Side-chain swaps in a minibinder against a LysR substrate-binding domain

The target was a LysR substrate-binding domain-containing protein from Phyllobacteriaceae.

Target sequence: MLVVSVPFSLAELWLAPKLAKLLEFFPHIAFDIRVEDDPIDLARQNIDLRISYGEYHYPALKVVPLMHDAVLPMCAPTFWQTHGNDAFNLADIHESQFIHTNWGPHYVSHPTWADWFSQIGSSRRVDPSQGRRVGLSSLAVSSARLGLGIALGQKTVALGDLEAGRLISLSSVSVPLGHPYCAFIPRSKSEREDIKQLVDLLSDSPGL

Starting binder sequence: KSPYVRAFTELIKLVADGSPEARRRAVALAKRIVRYAVRHEGDDGDSASIKNQREIVSNLASYYLRYHGVDVDELIRRAR

Folding the sequences together gives this model.
């Protein structure tokens, strides 16, 4: 039994698409995949591996950076047909069409629309009170997929939707997340070969 | 309208349809988009608008092709 804990945004949209490869690579291991928000108690819950954004969550555990991610503007094609422009110019989009993600106090250095417009040299200030506000990255990406606005979504979380054409990227300009996604392993379990192999497999994600 | 805007409009209609026939047409169109974009990527006379269109529409096409198992790197290499 290998117990893996992962946050909501990564579970459905990043980990689940990899599950077939995980089962193929580990044909004799029973996985227990738990979807949980930080903070958690790995020892009390018998968790072998926690995945989370930010190396800072569990300072007593072994921390292995898995990958870096970035956010970029994305929306449904149908949304862009109605509200977009031929130039793919986000400076012309109405304030109300931007989706703002509130990551909460446990996730520091998350990028904002202000950060993205600054990255492209624009003075545009996008007012979060004039648009849609959501509490999860996966909800922001899902809202964009449903045509409800433009999300500043993580590449890793949105990859399946981008590949399927349910989402389009509206710019090649991205803003890096301030911290990597990390694996957190109880030190007493850090030399288990199955855990080391799983971490290696999860670290083999497409580059940022 | 530019060729990128026309291609974008057609591609998203085919993807939304999702039928086996629409899928085959979407894959064929996406390949044409990527080839066209690669052949024109050095055009100095293109406006910022045209460059944006080329980039975004070819990214859409490339994502879609990868999803359907097309070797996009090979396609790009052959187009050059």
């Amino acid at each position: 039994m290998l117990v893996v804990s992962v946050p909501f945004s990564l579970a459905e949209l990043w980990l689940a698409p990899k599950l077939a490869k995980l089962l193929e690579f580990f044909p004799h291991i029973a996985f227990d995949i738990r979807v949980e928000d930080d903070p958690i108690d790995l020892a009390r819950q018998n968790i072998d591996l926690r995945i989370s954004y930010g190396e800072y969550h569990y300072p007593a555990l072994k921390v292995v950076p898995l990958m870096h991610d970035a956010v970029l503007p994305m929306c449904a094609p149908t949304f862009w047909q109605t509200h977009g422009n031929d130039a793919f110019n986000l400076a012309d989009i109405h304030e109300s069409q931007f989706i703002h993600t509130n990551w909460g106090p446990h996730y520091v250095s998350h990028p904002t629309w202000a950060d993205w417009f600054s990255q492209i040299g624009s003075s545009r200030r996008v007012d979060p009170s004039q648009g849609r506000r959501v509490g999860l990255s996966s909800l922001a990406v899902s809202s964009a997929r449903l045509g409800l606005g433009i999300a500043l979504g993580q590449k890793t979380v949105a990859l399946g939707d981008l590949e399927a054409g349910r989402l389009i990227s509206l710019s090649s300009v991205s803003v890096p997340l301030g911290h990597p996604y990390c694996a957190f392993i109880p030190r007493s379990k850090s030399e288990r070969e199955d855990i080391k192999q799983l971490v290696d497999l999860l670290s083999d994600s497409p580059g940022l | 309208k530019s060729p990128y805007v026309r291609a974008f409009t057609e591609l998203i209609k085919l993807v939304a349809d999702g039928s086996p026939e629409a899928r085959r047409r979407a894959v064929a169109l996406a390949k044409r988009i990527v080839r066209y974009a690669v052949r024109h990527e050095g055009d100095d006379g293109d406006s910022a608008s045209i460059k944006n269109q080329r980039e975004i529409v070819s990214n859409l096409a490339s994502y879609y092709l990868r999803y359907h198992g097309v070797d996009v790197d090979e396609l790009i290499r052959r187009a050059r």

All structures and effects on binding here were computed, not measured, and reflect how a structure prediction model judged the interface.

Round 1 swapped the binder's Lys1 to Arg, Val15 to Ile, Gln53 to Asp and Tyr67 to Glu. Lys1 had formed a salt bridge and Gln53 a backbone hydrogen bond with target Asp86, Val15 had grazed target Ala164, and Tyr67 had rested on target Glu163. The predicted effect was negative, so the starting design remained the parent, the best design so far. No reliable pose emerged, but the new acids may have repelled the target's.

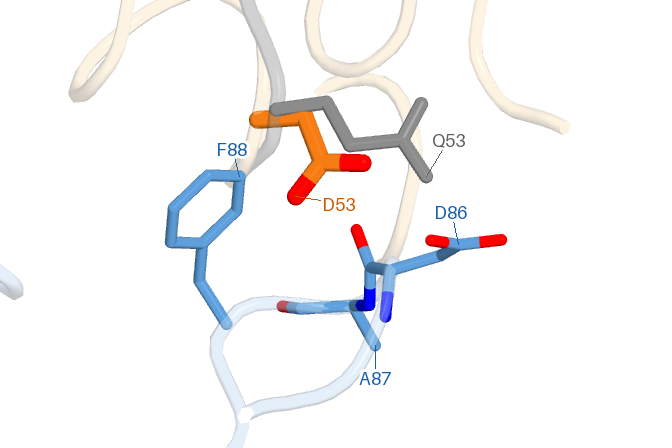
Gln53 to Asp on the parent's pose, with the old side chain gray, the new one orange, and target Asp86, Ala87 and Phe88 blue. Each close-up shows one of several predicted models, with close polar atoms joined by dashes; the text goes by what most predictions agree on, which may be fewer bonds.

Round 2 changed Phe8 to Leu, Glu55 to Tyr, Val57 to Ile and Asn59 to Asp. Phe8 and Val57 had shared target Phe88, Glu55 had hydrogen-bonded to target Ser172, and Asn59 had brushed target Ser169. This was a poorer predicted binder, with uncertain placement. Losing the ring at position 8 or the hydrogen bond could have contributed.

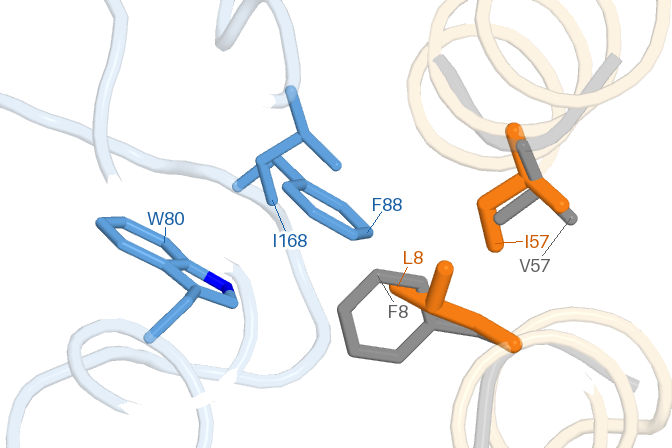
Phe8 to Leu and Val57 to Ile, overlaid near target Trp80, Phe88 and Ile168.

Round 3 tried Ile12 to Leu, Asn52 to Gln and Glu55 to Lys. Ile12 had touched target Pro77 and Gln81, while Asn52 had hydrogen-bonded to the target backbone at Ala87 and Phe88, and Glu55 to target Ser172. The swaps were predicted to destabilize the complex. New contacts were unclear, though altered reach and charge may have disrupted those bonds.

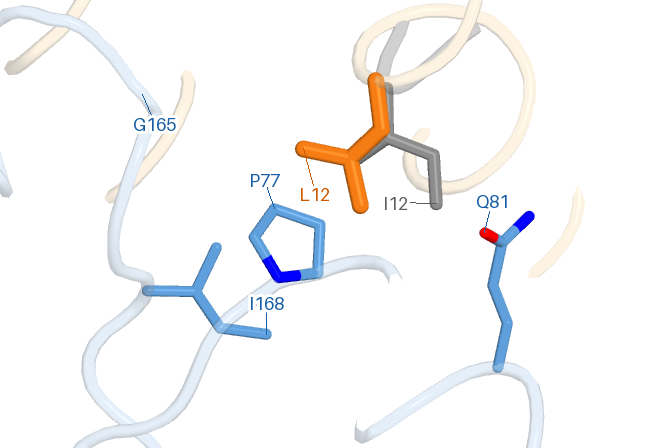
Ile12 to Leu, overlaid near target Pro77 and Gln81.

Round 4 combined Lys1 to Ser, Ile12 to Ala, Tyr63 to Ser and Tyr64 to Thr. The old residues had met target Asp86, Pro77, Leu162 and, faintly, Glu163, respectively. The predicted effect was negative. There was no dependable pose, perhaps because the smaller side chains offered too little surface.

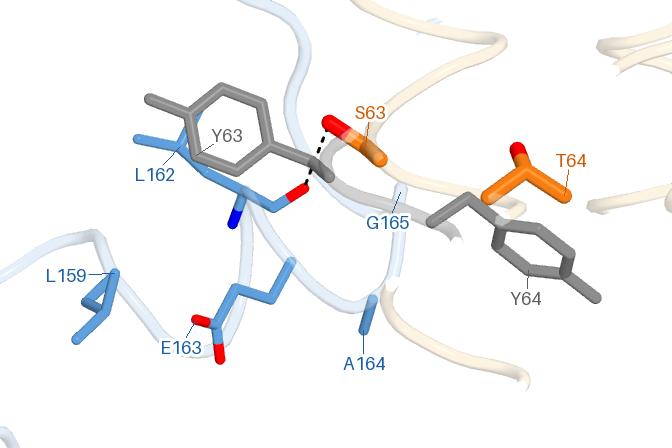
Tyr63 to Ser and Tyr64 to Thr near target Leu162 and Glu163.

Round 5 swapped Lys1 to Asn, Val15 to Asn, Glu55 to Ala and Tyr63 to His. Their respective target partners had included Asp86, Ala164 (marginally), Ser172 and Leu162. The variant was a poorer predicted binder and could not be placed reliably. Giving up a salt bridge and a hydrogen bond was one possible cause.

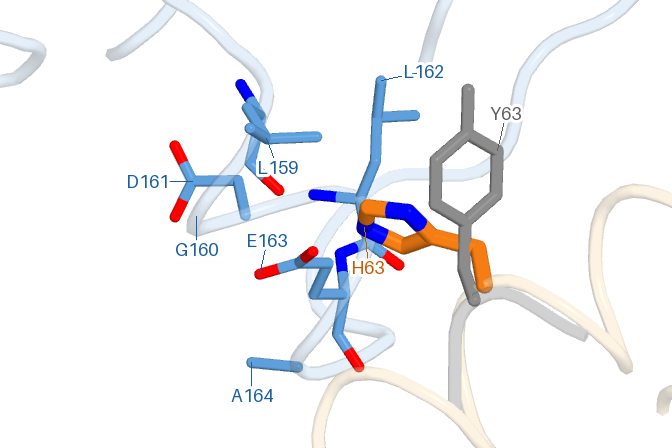
Tyr63 to His, overlaid near target Leu162 and Glu163.

Round 6 changed Pro3 to Val, Asp44 to Pro, Gln53 to Ala and Tyr63 to His. Pro3 and Asp44 had lacked consistent contacts, Gln53 had engaged target Asp86 and Phe88, and Tyr63 had lain against target Leu162 and Glu163. The predicted effect was positive, and this became the parent. Ala53 kept only the contact with target Phe88, and His63 merely grazed the tyrosine's partners. These contacts did not explain the gain, though a small residue at 53 may have fitted more easily.

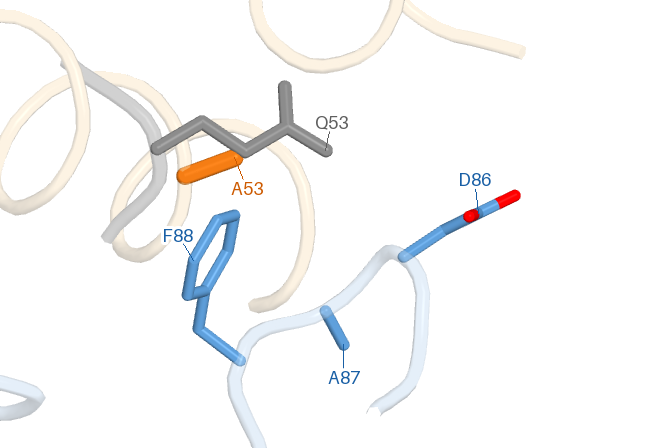
Gln53 to Ala near target Asp86, Ala87 and Phe88.

Round 7 tried Ile12 to Ala, Asn52 to Ala, Ala53 to Val and Leu60 to Ile. Ile12 had touched target Pro77, Asn52 and Ala53 target Phe88, and Leu60 target Ile168. The set was predicted to destabilize the complex greatly, leaving no trustworthy pose. Alanine cannot make asparagine's side-chain hydrogen bonds, and the beta-branched valine and isoleucine may have suited the helix poorly.

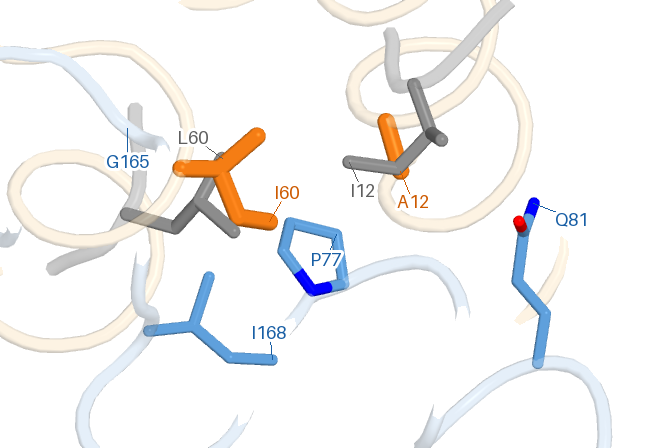
Ile12 to Ala and Leu60 to Ile, overlaid near target Pro77 and Ile168.

Round 8 paired Ile12 to Met with Val57 to Ile, at positions that had contacted target Pro77 and Phe88, respectively. The predicted effect was strongly negative. The pose was unresolved, so crowding by the longer or bulkier side chains was only a guess.

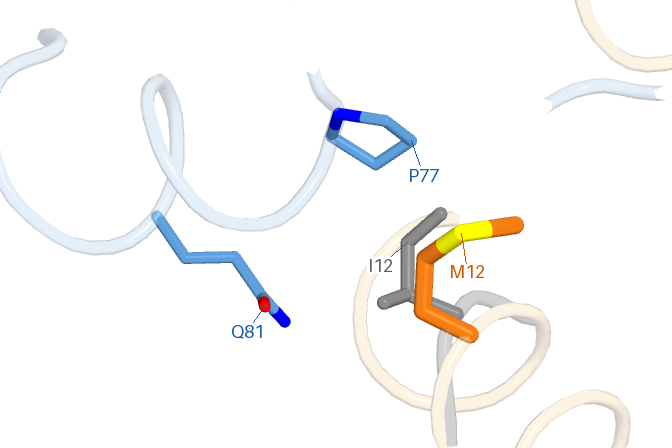
Ile12 to Met, overlaid near target Pro77 and Gln81.

Round 9 swapped Lys1 to His, Leu60 to Glu and Tyr67 to Phe. These had met target Asp86, Ile168 and Glu163, in that order. The result was a far poorer predicted binder with no clear placement. A charge facing the target's nonpolar Ile168 was a plausible liability.

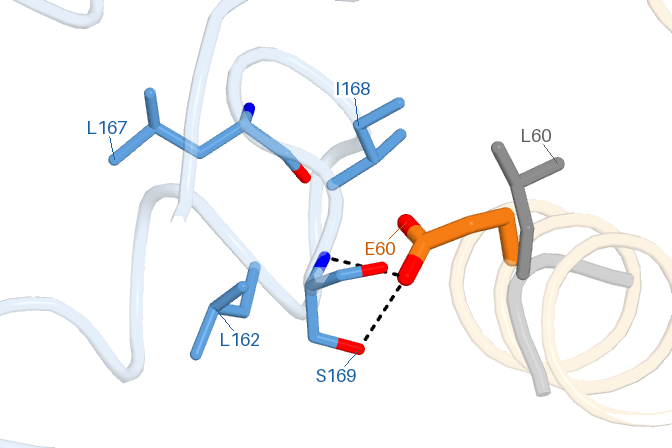
Leu60 to Glu near target Leu162 and Ile168.

Round 10 changed Thr9 to Gln and Tyr67 to His. Thr9 had skimmed target Gln81, and Tyr67 had covered target Glu163 and Ala164. The pair was predicted to destabilize the complex severely. New contacts were uncertain, but histidine may have covered that patch less well.

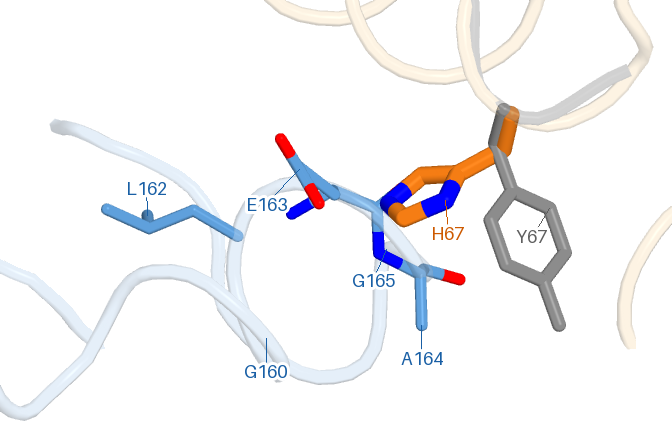
Tyr67 to His, overlaid near target Glu163 and Ala164.

Round 11 combined Ala53 to Met with His63 to Tyr. Ala53 had sat against target Phe88, and His63 had lightly touched target Leu162 and Glu163. The predicted effect was strongly negative, with no reliable pose. Since the starting design had accommodated Tyr63, methionine's bulk was the likelier problem.

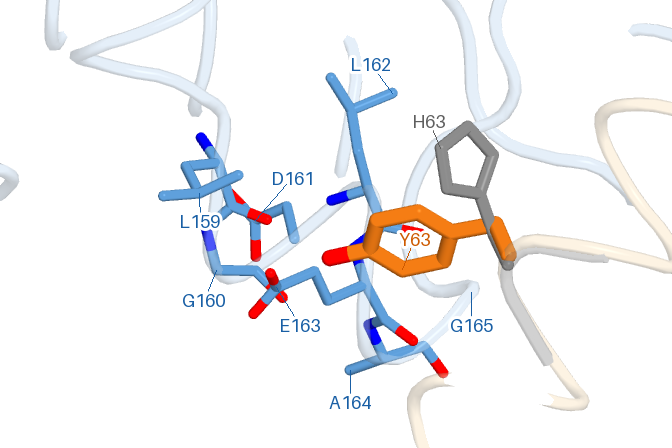
His63 to Tyr, overlaid near target Leu159, Leu162 and Glu163.

Round 12 tried Lys1 to Gln, Asn52 to Asp, Ala53 to Leu and Val57 to Ile. Lys1 had paired with target Asp86, and the others had all contacted target Phe88. This was a much poorer predicted binder. Its placement was doubtful, possibly because added bulk and charge disturbed the fit against that target loop.

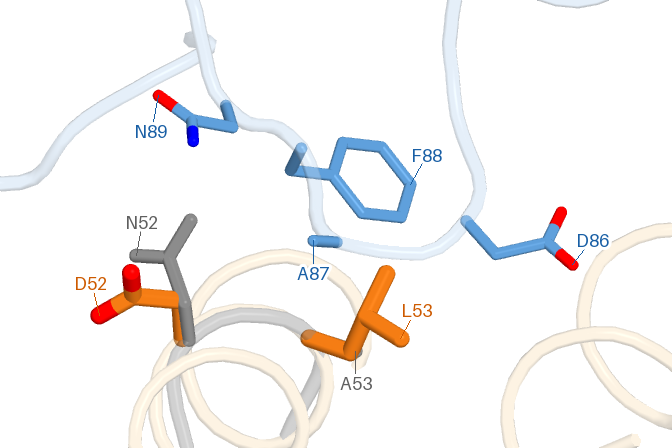
Asn52 to Asp and Ala53 to Leu, overlaid near target Asp86 and Phe88.

Round 13 swapped Phe8 to Tyr, Ser49 to Gly and His63 to Tyr. Phe8 had nestled against target Trp80, Phe88 and Ile168, Ser49 had touched target Ala87, and His63 had grazed target Leu162 and Glu163. The swaps were predicted to stabilize the complex and were carried forward. In a shifted pose, Tyr8 met target Pro77 and Trp80, Gly49 only brushed the target loop, and Tyr63 lay on target Leu159 and Leu162. Binder Lys1 lost its salt bridge to target Asp86, while binder Ser2 gained hydrogen bonds there. The rings may have found better nonpolar seating, though no swap was tested alone.

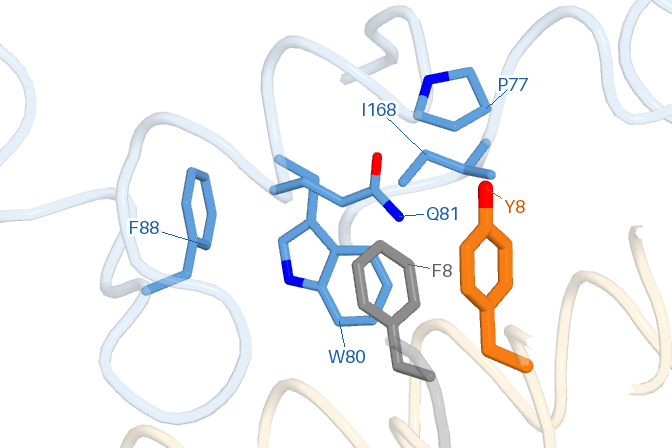
Phe8 to Tyr near target Pro77, Trp80 and Phe88.

Round 14 changed Glu55 to Leu and Tyr63 to Val. Glu55 had hydrogen-bonded to the backbone and side chain of target Ser172, and Tyr63 had covered target Leu159 and Leu162. A large negative effect was predicted, without a dependable pose. Leucine's inability to make those bonds and valine's short reach could both have mattered.

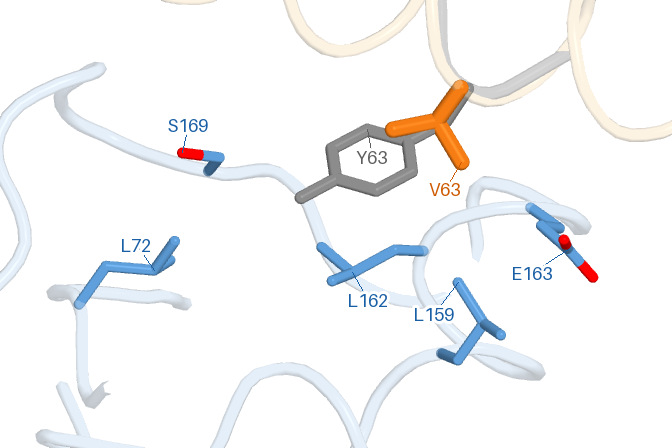
Tyr63 to Val, overlaid near target Leu159 and Leu162.

Round 15 combined Lys1 to Glu, Gly49 to Pro and Ile50 to Leu. All had bordered target Asp86, the first two loosely and Ile50 through packing and a hydrogen bond between backbones. The variant was a far poorer predicted binder, and its contacts were unresolved. Glutamate may have repelled the aspartate, or proline may have distorted the nearby backbone.

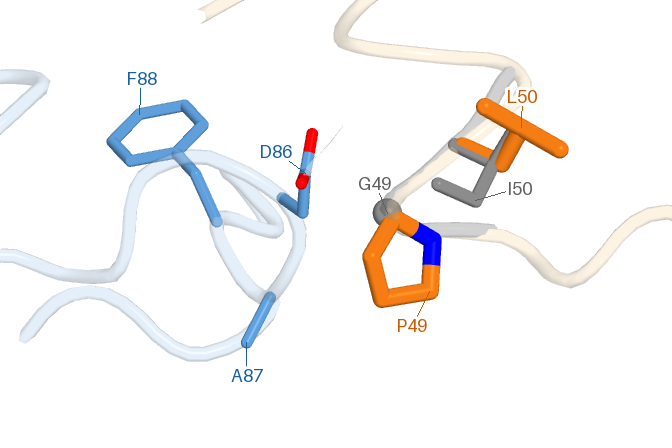
Gly49 to Pro and Ile50 to Leu, overlaid near target Asp86, Ala87 and Phe88.

Round 16 tried Tyr8 to Leu and Tyr67 to Arg. Tyr8 had leaned on target Pro77 and Trp80, and Tyr67 on target Glu163. The swaps were predicted to destabilize the complex greatly. No convincing pose formed, suggesting that ring packing mattered more than a potential salt bridge.

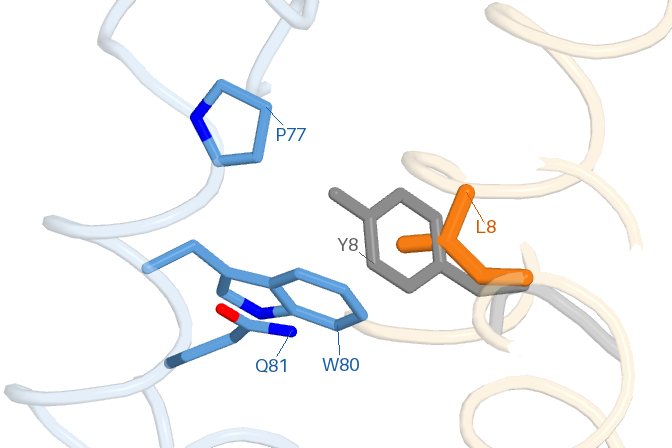
Tyr8 to Leu, overlaid near target Pro77 and Trp80.

Round 17 paired Ser2 to Arg with Ile50 to His, replacing two hydrogen-bond partners of target Asp86. The predicted effect was strongly negative, and placement was uncertain. Although arginine offered a complementary charge, it may have been too long for serine's role.

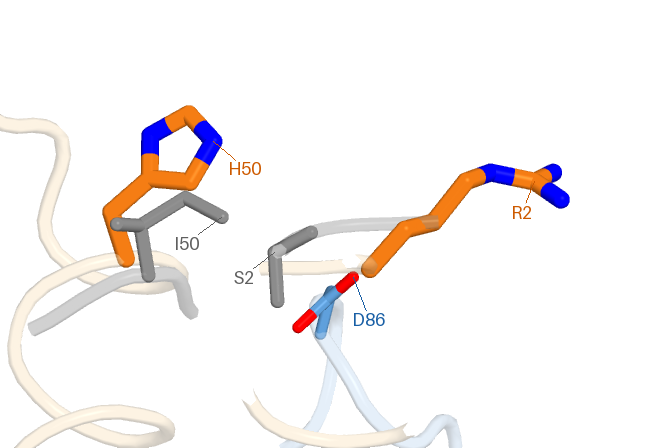
Ser2 to Arg and Ile50 to His, overlaid near target Asp86.

Round 18 swapped Ile12 to Ala and Leu60 to Phe. Ile12 had lacked a consistent contact since the pose shifted, and Leu60 had only skimmed target Leu162 and Gly165. This was a far better predicted binder and became the parent. Ala12 also lacked a steady partner, Phe60 settled on target Gly165, and binder Asn59 gained a hydrogen bond to target Ser169. The ring may have filled the space that glycine leaves open, although the two swaps were not separated.

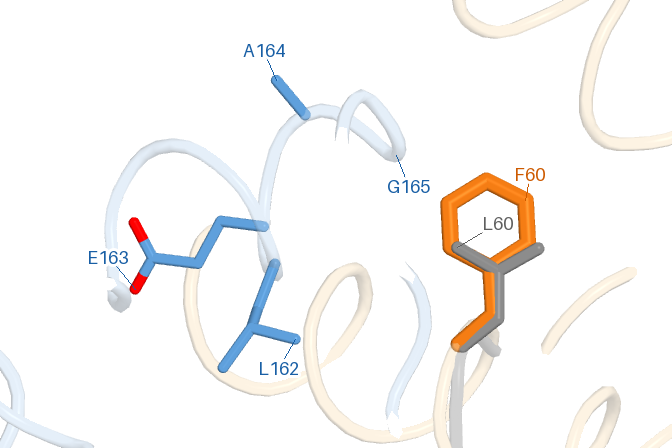
Leu60 to Phe near target Leu162 and Gly165.

The round 18 design was the best overall, a far better predicted binder than the start, with a confidently modelled interface. It carried Pro3 to Val, Phe8 to Tyr, Ile12 to Ala, Asp44 to Pro, Ser49 to Gly, Gln53 to Ala and Leu60 to Phe, with Tyr63 restored.

Final binder sequence: KSVYVRAYTELAKLVADGSPEARRRAVALAKRIVRYAVRHEGDPGDSAGIKNAREIVSNFASYYLRYHGVDVDELIRRAR

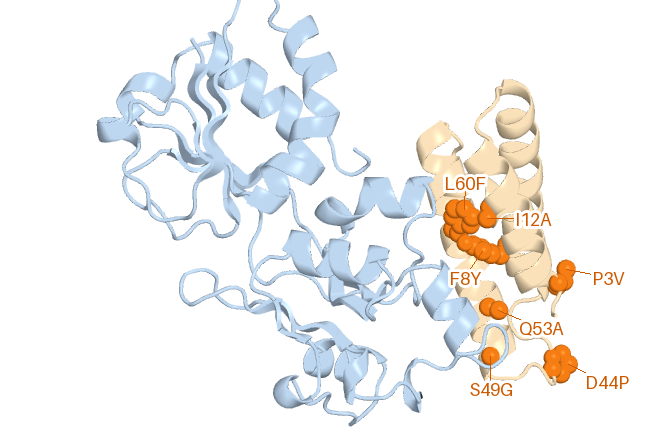
The final complex, with the target pale blue, the binder pale orange and side chains that differ from the start as orange spheres.

Swaps always came in groups, so preferences at single positions remained inferences. The predictions favored aromatic binder residues on the target's helices and their edges: Tyr8 on target Pro77 and Trp80, Phe60 on target Gly165, Tyr63 on target Leu159 and Leu162, and Tyr67 on target Glu163. Binder Val5 and Ile56 added nonpolar packing around target Trp80. Hydrogen bonds held the target's loops, running from Ser2 and the Ile50 backbone to target Asp86, from Asn52 to the backbone of target Phe88, and from Glu55 and Asn59 to the target's serines. The predictions also favored small residues at binder positions 49 and 53. They disfavored designs with more bulk at 53 or 57, a negative charge at 60, nonaromatic residues at 8, 63 or 67, or replacements for the hydrogen-bonding side chains at 2, 52 and 55.